Fitting a nanobody to a Flavobacterium TonB domain

A surface that mixes greasy side chains, charges and exposed backbone asks a binder to cover the first without stranding the others from water or a polar partner. Such was the site on this target, a TonB C-terminal domain-containing protein from Flavobacterium, where a helical face lay beside a strand. All structures were computed, as was every verdict on whether a mutation helped, hurt or left binding alone.

Target sequence: MRKLIQVVFLVFSIISFSQEKEKTVVVNDVQIIDLNSEIIPLTIVEQAPAFPNCKGIAIEKSQECFQTELMNHLKNNFRYPELAMEENIQGRFIAKFIIDENGTVIIQEIVGPNEAEILREEVKRIVLKLPKFEPAKHKGNIVKVKHSLPLTFKLQ

Starting nanobody: EVQLVESGGGLVEAGGSLRLSCVASGLTFSLPIMAWFRQVPGQEREFVSHIWVVDGEPYYADSVKGRFTISRDNAKNAMYLQMNELKPDDTAVYYCAATLTFSMGILEPEDYDFWGQGTQVTVSS

Folding the sequences together gives this model.
Amino acid sequence: MRKLIQVVFLVFSIISFSQEKEKTVVVNDVQIIDLNSEIIPLTIVEQAPAFPNCKGIAIEKSQECFQTELMNHLKNNFRYPELAMEENIQGRFIAKFIIDENGTVIIQEIVGPNEAEILREEVKRIVLKLPKFEPAKHKGNIVKVKHSLPLTFKLQ
Amino acid sequence: EVQLVESGGGLVEAGGSLRLSCVASGLTFSLPIMAWFRQVPGQEREFVSHIWVVDGEPYYADSVKGRFTISRDNAKNAMYLQMNELKPDDTAVYYCAATLTFSMGILEPEDYDFWGQGTQVTVSS
């Protein structure tokens, strides 16, 4: 109540539906870091999410396989939009996304120049074209991971 | 902490050869792009060559194409620049650079996140 008043106070500020009821199962103890809020950086997770070509690889090789296949994905799917090329629109973007416990990619934010919406949409397309992964694991548990992916559109 | 250390510079006669090396430390997996730049005092850094680390695909500035070869040794986490048929105009400080960003174009120096301290190459006429 007193501790839940702190939580309920936040709910009343930005009321999310009945979080007391459905979320109480998840928040048995105050010190339980809500699993929905605990997202591990991909680069330090023990077992990286697996692309189809990385299935069954040794855990200690999972990071290398993920990064290599991610670079191949970018190389195979990266295109400079014609209109952006004609208008000399360039920019560096950072795609921030999550790979959840089901191996699904969820875009959190695409950081970059506000006036380069055409390029932002291309970044979004490339990231959403990522496959469904085998989810990441950390200390034997399936976990959500977060990743920041810089992409740069530069004309020669 | 990521560090790039160049070596292999020196003095050579025109028409000669040098091999530059760059060793990266503080990384546990490959960066998308590594590159060589060069600089003459009073001028901006000039693109020489880059290599995509995932498959070793190279790209060269027109001024060095056919004479320079960039390569990588993944086991040693090292990048090389073999420079043949050196000309006095190749005299410069050569810098190793690396970036976290992916791009299909030629990146400018401002797009590179890590830089070595440089190695002097002097080509005498």
């Amino acid at each position: 109540m007193r501790k839940l008043i702190q939580v309920v106070f936040l709910v009343f500020s930005i009321i999310s539906f009945s979080q007391e009821k459905e979320k109480t199962v998840v928040v048995n103890d105050v010190q339980i870091i809500d699993l929905n809020s605990e997202i591990i950086p991909l680069t330090i997770v023990e077992q990286a999410p697996a692309f189809p070509n990385c299935k069954g690889i040794a855990i200690e090789k999972s990071q290398e396989c993920f990064q290599t296949e991610l670079m191949n994905h970018l190389k195979n799917n990266f295109r400079y939009p014609e209109l952006a090329m004609e208008e000399n629109i360039q920019g560096r973007f950072i795609a921030k996304f999550i790979i959840d416990e089901n191996g699904t990619v969820i875009i959190q934010e695409i950081v970059g120049p506000n006036e380069a919406e055409i390029l932002r949409e291309e970044v979004k397309r490339i990231v959403l074209k990522l496959p469904k992964f085998e989810p990441a694991k950390h200390k034997g548990n399936i976990v959500k991971v977060k990743h920041s992916l810089p992409l740069t559109f530069k004309l020669q | 902490e990521v560090q790039l250390v160049e070596s292999g510079g020196g003095l050579v006669e025109a028409g000669g050869s040098l091999r530059l090396s760059c060793v990266a430390s503080g990384l546990t997996f490959s960066l998308p792009i590594m590159a060589w730049f060069r600089q003459v005092p009073g001028q901006e850094r000039e693109f020489v060559s880059h290599i995509w680390v995932v498959d070793g695909e190279p790209y060269y500035a027109d001024s060095v194409k056919g004479r320079f070869t960039i390569s990588r040794d993944n086991a040693k986490n090292a990048m090389y620049l073999q420079m043949n048929e050196l000309k006095p105009d190749d005299t410069a400080v050569y810098y190793c650079a690396a970036t976290l960003t992916f791009s299909m174009g030629i990146l400018e120096p401002e797009d590179y996140d890590f830089w070595g301290q440089g190695t002097q190459v002097t080509v005498s006429s």

Numbering runs sequentially along each chain, without an antibody scheme. The nanobody's CDR2 loop faced the target's helix, while CDR3 ran along the strand. Each variant was made from, and compared with, the best design so far.

The first variant was T101D + E108D. Thr101 had hydrogen-bonded to the target's backbone from Pro150 to Thr152, and Glu108 had formed a salt bridge with target Lys154. Predicted affinity fell sharply, and no reliable binding geometry emerged. A carboxylate may have been ill suited to the backbone, or the shorter acid unable to reach the lysine.

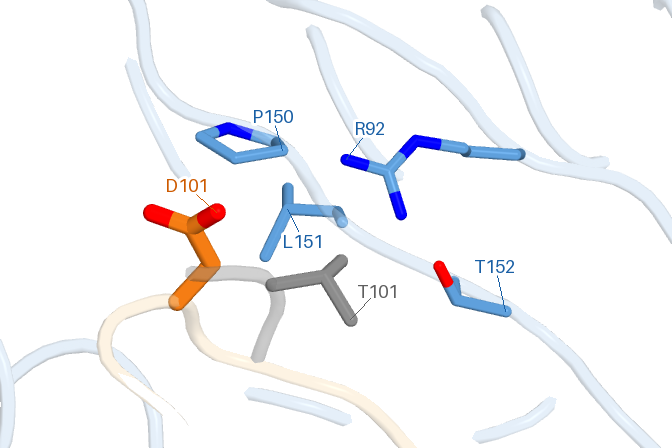
T101D beside target Arg92 and Pro150 to Thr152, with the old side chain gray, the new one orange and target residues blue. Here and below, any dashes link polar atoms that lie close in one sampled model; the text counts only contacts that most of the models share.

In F29Q + F102L, Phe29 had rested on target Thr43, while Phe102 had lain against target Leu74, Lys75 and Phe78 and paired its backbone with the strand. The predicted loss was large, with no dependable model of the complex. Either aromatic ring might have been the one missed.

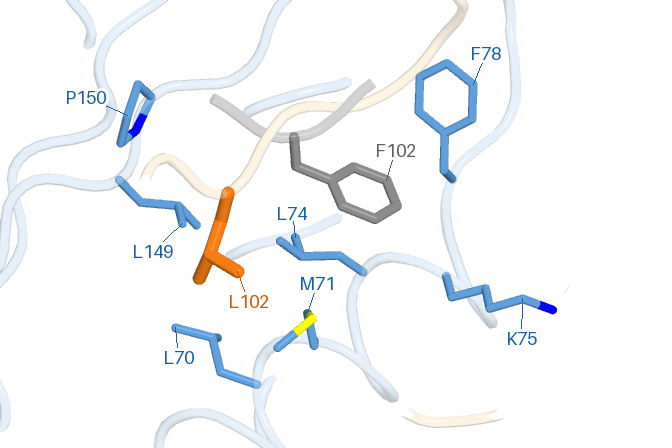
F102L near target Met71, Leu74, Lys75 and Phe78.

F102W enlarged the ring in that same hydrophobic patch. Predicted affinity held about level, and phenylalanine stayed. Tryptophan kept the backbone pairing and also reached target Met71, but the binder shifted and lost its salt bridges to target Lys75, perhaps cancelling the benefit.

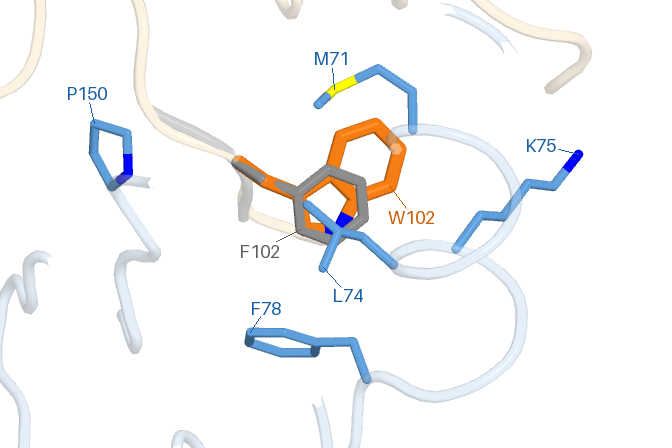
F102W among target Met71, Leu74, Lys75 and Phe78.

W52Q + M104F replaced Trp52, which had leaned on target Lys75, and Met104, which had met target Phe78. This variant was predicted to bind worse. Phe104 touched both target residues, but Gln52 found no lasting partner, and the repositioned binder lost its salt bridges to Lys75. Neither mutation could be blamed separately.

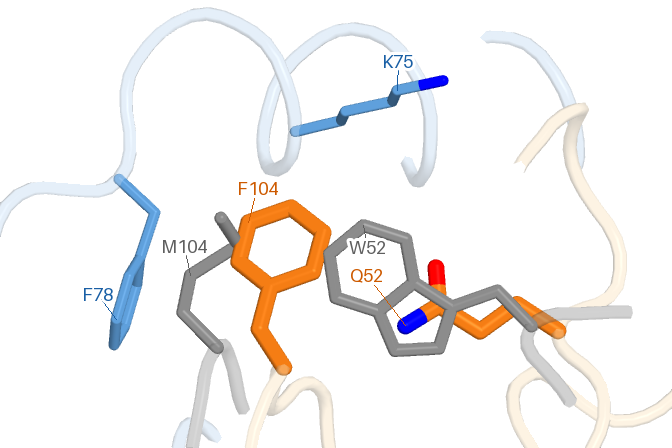
W52Q + M104F with target Lys75 and Phe78.

L107Y altered a leucine seated against target Thr152. A steep predicted loss followed, and the binder could not be placed with confidence. The larger, stiffer tyrosine may not have fitted beside the strand.

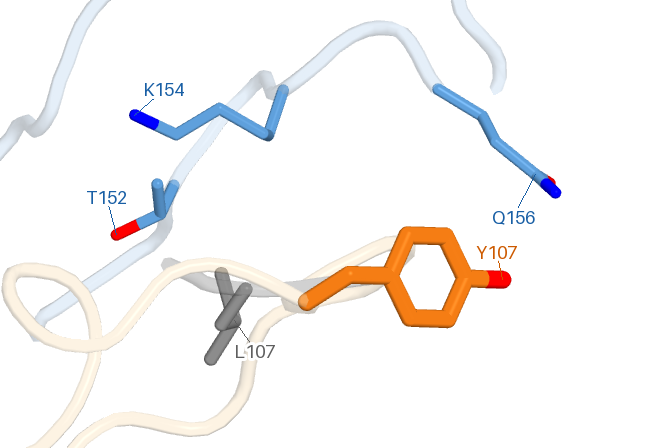
L107Y laid onto the earlier pose, near target Thr152, Lys154 and Gln156.

D55L removed an aspartate that had been salt-bridged to target Lys75. Predicted affinity rose, making this the best design so far. Leu55 lay against target Met71 and Lys75. A lysine offers a hydrocarbon stem as well as a charge, and with the binder's Glu57 still pairing that charge, nonpolar contact was probably worth more than another exposed ion pair.

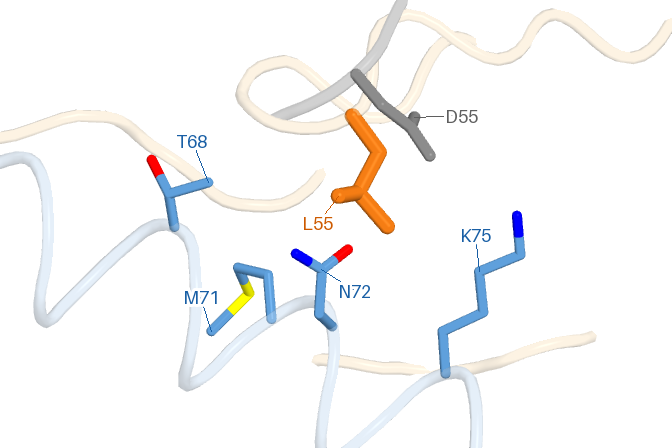
D55L near target Met71 and Lys75, with the old binder laid onto the new pose.

L55Y + D113S changed that leucine, between target Met71 and Lys75, along with Asp113, the salt-bridge partner of target Arg92. The pair was predicted to bind much worse. Tyr55 only grazed the helix, Ser113 held no stable contact, and the binder moved, loosening Thr101 from the strand. Excess bulk, lost charge or both could have been responsible.

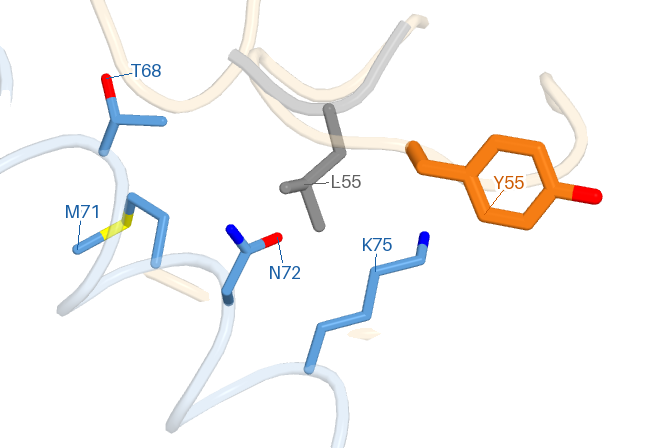
L55Y near target Thr68, Met71, Asn72 and Lys75.

L100N replaced a leucine that had just brushed target Arg92 and Pro150. There was no appreciable predicted change, and the mutation was not kept. Asn100 remained marginal, suggesting that the position contributed little directly.

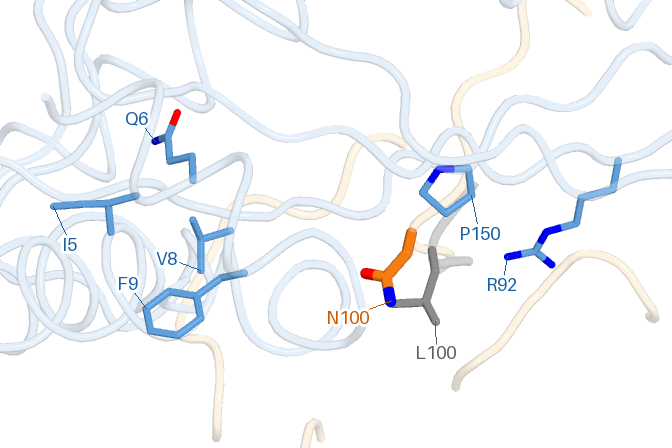
L100N near target Arg92 and Pro150.

I106N exchanged an isoleucine that had contacted target Gln156 and hydrogen-bonded to it through the backbone. The result was a predicted loss. Asn106 merely skimmed target Lys154 and Gln156, so the branched nonpolar side chain had probably helped seat this part of the loop.

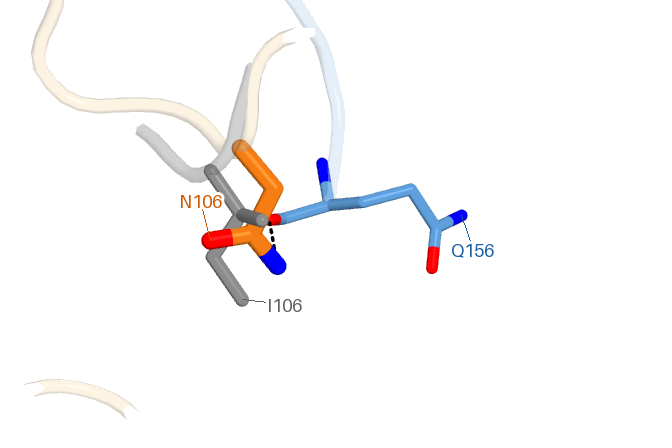
I106N beside target Gln156.

L55D + L107P took away the leucines touching target Met71 and Lys75 on the helix and Thr152 on the strand. Predicted affinity dropped heavily, leaving no trustworthy pose. Because the variant amounted to the starting design plus L107P, the proline was implicated in that failure, possibly by distorting CDR3.

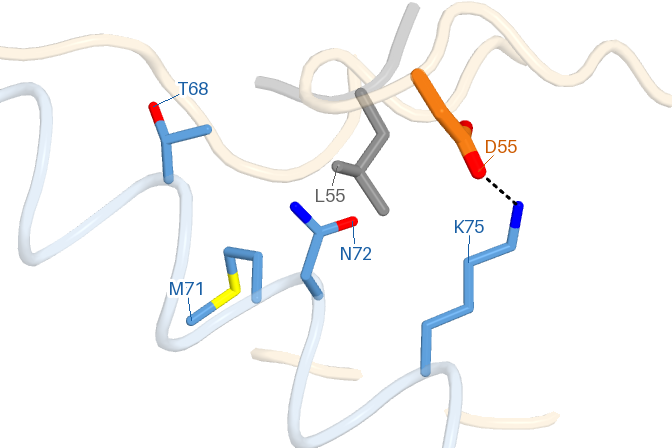
L55D near target Thr68, Met71, Asn72 and Lys75.

L55M put another nonpolar residue at the contact with target Met71 and Lys75. It was predicted to bind worse. Met55 made a backbone hydrogen bond to Lys75 but lacked leucine's packing, and Glu110 lost its salt bridge to target Lys154. Shape seemed to matter as well as hydrophobicity.

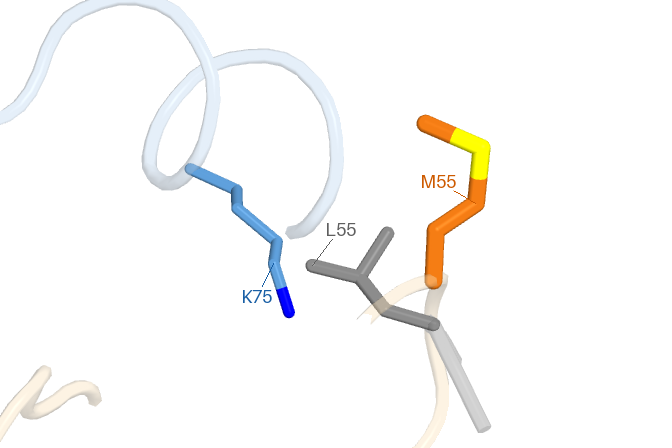
L55M beside target Lys75, with the old binder laid onto the new pose.

G105T added a side chain where glycine had scarcely met target Gln156. Predicted binding was essentially unchanged, so glycine remained. Thr105 lay against target Lys154 and hydrogen-bonded to its backbone, but the cost of restricting a glycine position may have offset these contacts.

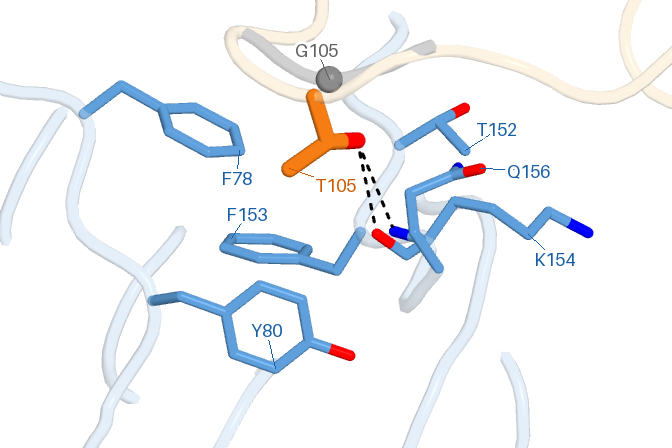
G105T near target Phe153, Lys154 and Gln156.

F114W concerned a CDR3 residue with no persistent target contact. It brought a predicted gain and became the best design so far. Trp114 did not engage the target either, and Leu55 lost touch with target Lys75, so the contacts did not explain the result.

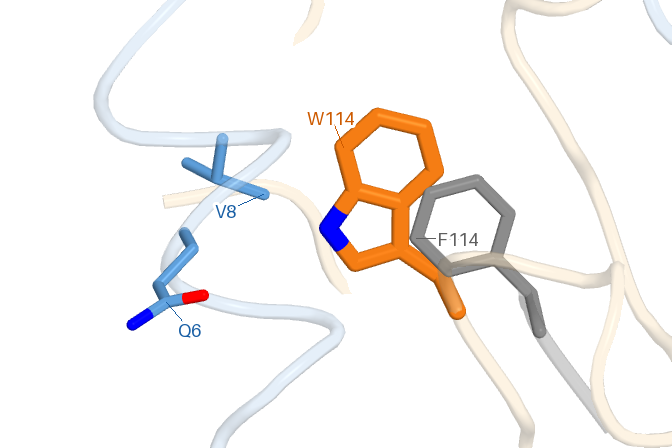
F114W with target Gln6 and Val8.

E57L replaced a glutamate that had both lain along target Lys75 and paired with its charge. Predicted affinity fell. Leu57 preserved the packing but not the salt bridge. With Asp55 already gone, the lysine apparently needed the acid that remained.

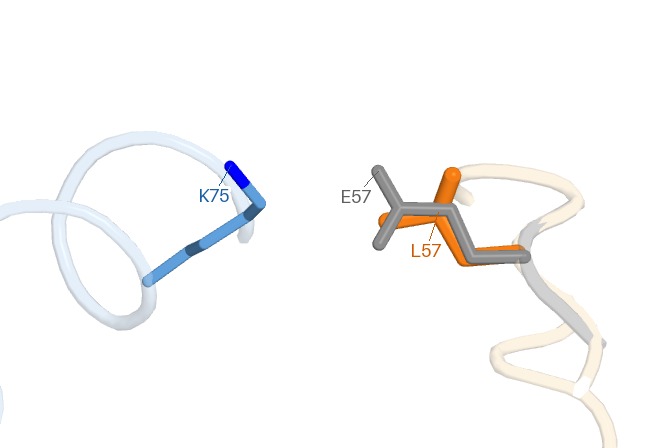
E57L beside target Lys75.

P32V + L100Q changed two peripheral residues, Pro32 at the fringe of target Met71 and Leu100 at that of target Arg92 and Pro150. The variant was predicted to bind better and took over as the best design so far. Val32 settled against Met71, while Gln100 hardly reached Pro150. Better cover of the methionine was a plausible reason, though neither mutation was tested alone.

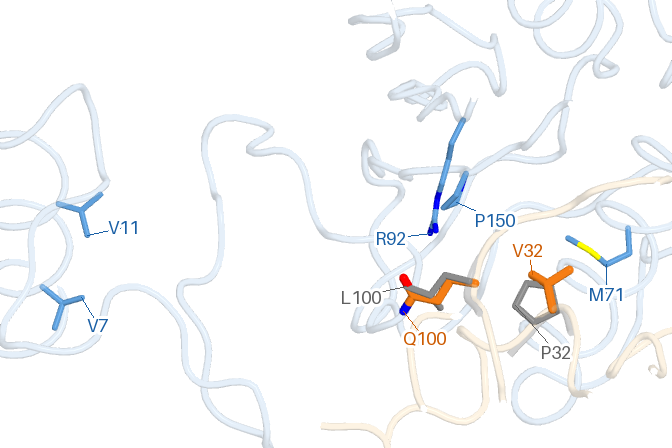
P32V + L100Q with target Met71, Arg92 and Pro150.

L55D, this time by itself, replaced the leucine now resting on target Met71. A predicted loss resulted. Asp55 regained the salt bridge to target Lys75 but gave up the methionine, and Glu110 parted from target Lys154. Again the nonpolar contact appeared more valuable here.

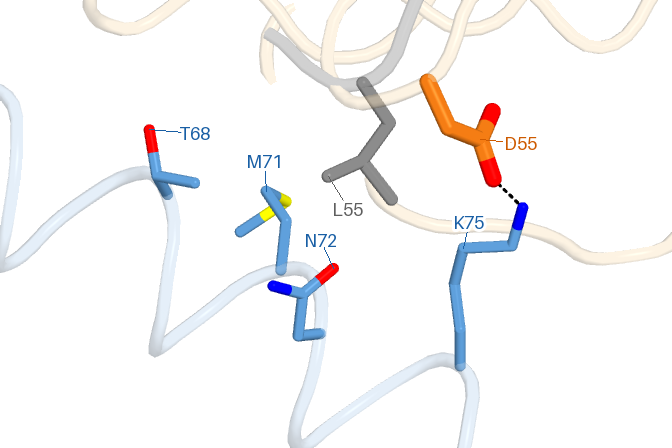
L55D near target Thr68, Met71, Asn72 and Lys75.

D111L removed an aspartate salt-bridged to target Lys154. Predicted affinity fell a long way. Leu111 touched the lysine, but the binder was displaced and Leu107 came away from target Thr152. Although Glu108 and Glu110 remained, this acid seemed to be needed, perhaps to hold the loop in register.

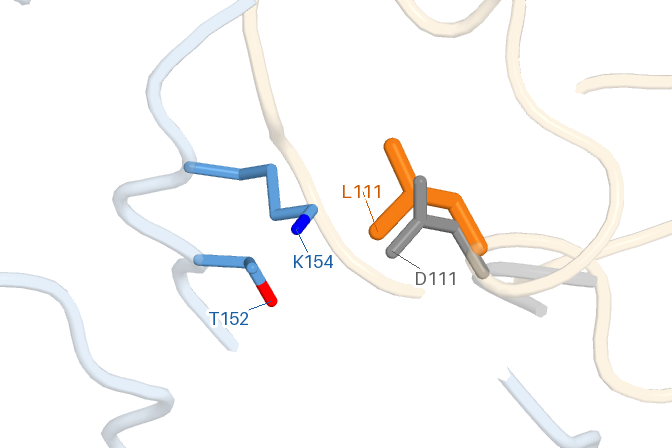
D111L near target Thr152 and Lys154, with the old binder laid onto the new pose.

L55P substituted proline for the leucine on target Met71. The predicted loss was severe. Pro55 made only glancing contact with the helix, while Val32 left target Met71 and Trp52 left target Lys75. Proline's constrained backbone may have reshaped CDR2.

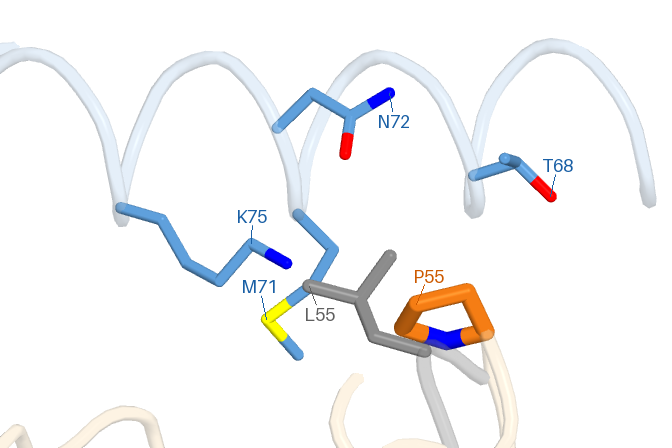
L55P near target Thr68, Met71, Asn72 and Lys75.

The best design overall carried P32V + D55L + L100Q + F114W. It was predicted to bind far better than the start, with a confidently modelled interface.

Final nanobody: EVQLVESGGGLVEAGGSLRLSCVASGLTFSLVIMAWFRQVPGQEREFVSHIWVVLGEPYYADSVKGRFTISRDNAKNAMYLQMNELKPDDTAVYYCAATQTFSMGILEPEDYDWWGQGTQVTVSS

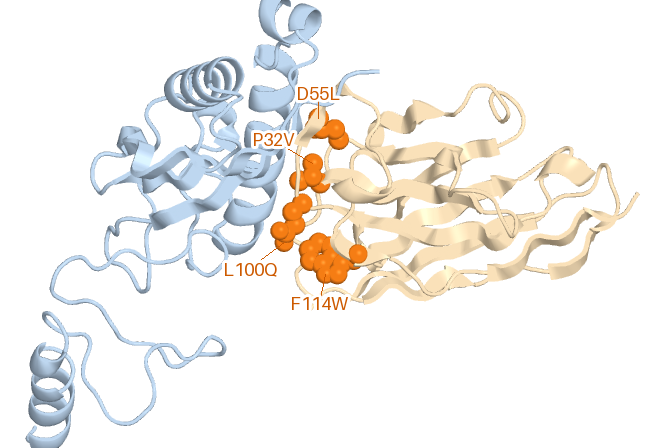
The final complex, with the target pale blue, the binder pale orange and side chains differing from the start as orange spheres.

On this target, the predictions favored nonpolar cover for the helix, hydrogen bonds along the strand and acids at the flanking charges. Target Met71 was covered by the binder's Val32, Val54 and Leu55, with leucine preferred to aspartate, methionine or proline at 55. The patch around target Leu74 and Phe78 took an aromatic residue at binder position 102, phenylalanine or tryptophan. The binder's Thr101, Phe102 and Ser103 hydrogen-bonded to the strand, with Leu107 against target Thr152. Ile106 was preferred to asparagine, and Trp114 helped for no visible reason.

Among the charges, target Lys75 was best served by Trp52 along its stem and Glu57 at its tip, target Lys154 by Glu108, Glu110 and Asp111, and target Arg92 by Asp113, although Trp52, Thr101, Glu108 and Asp113 were only ever changed alongside other residues. The predictions argued against proline at binder position 55, tyrosine or proline at 107, and trading the acids at 57 or 111 for leucine.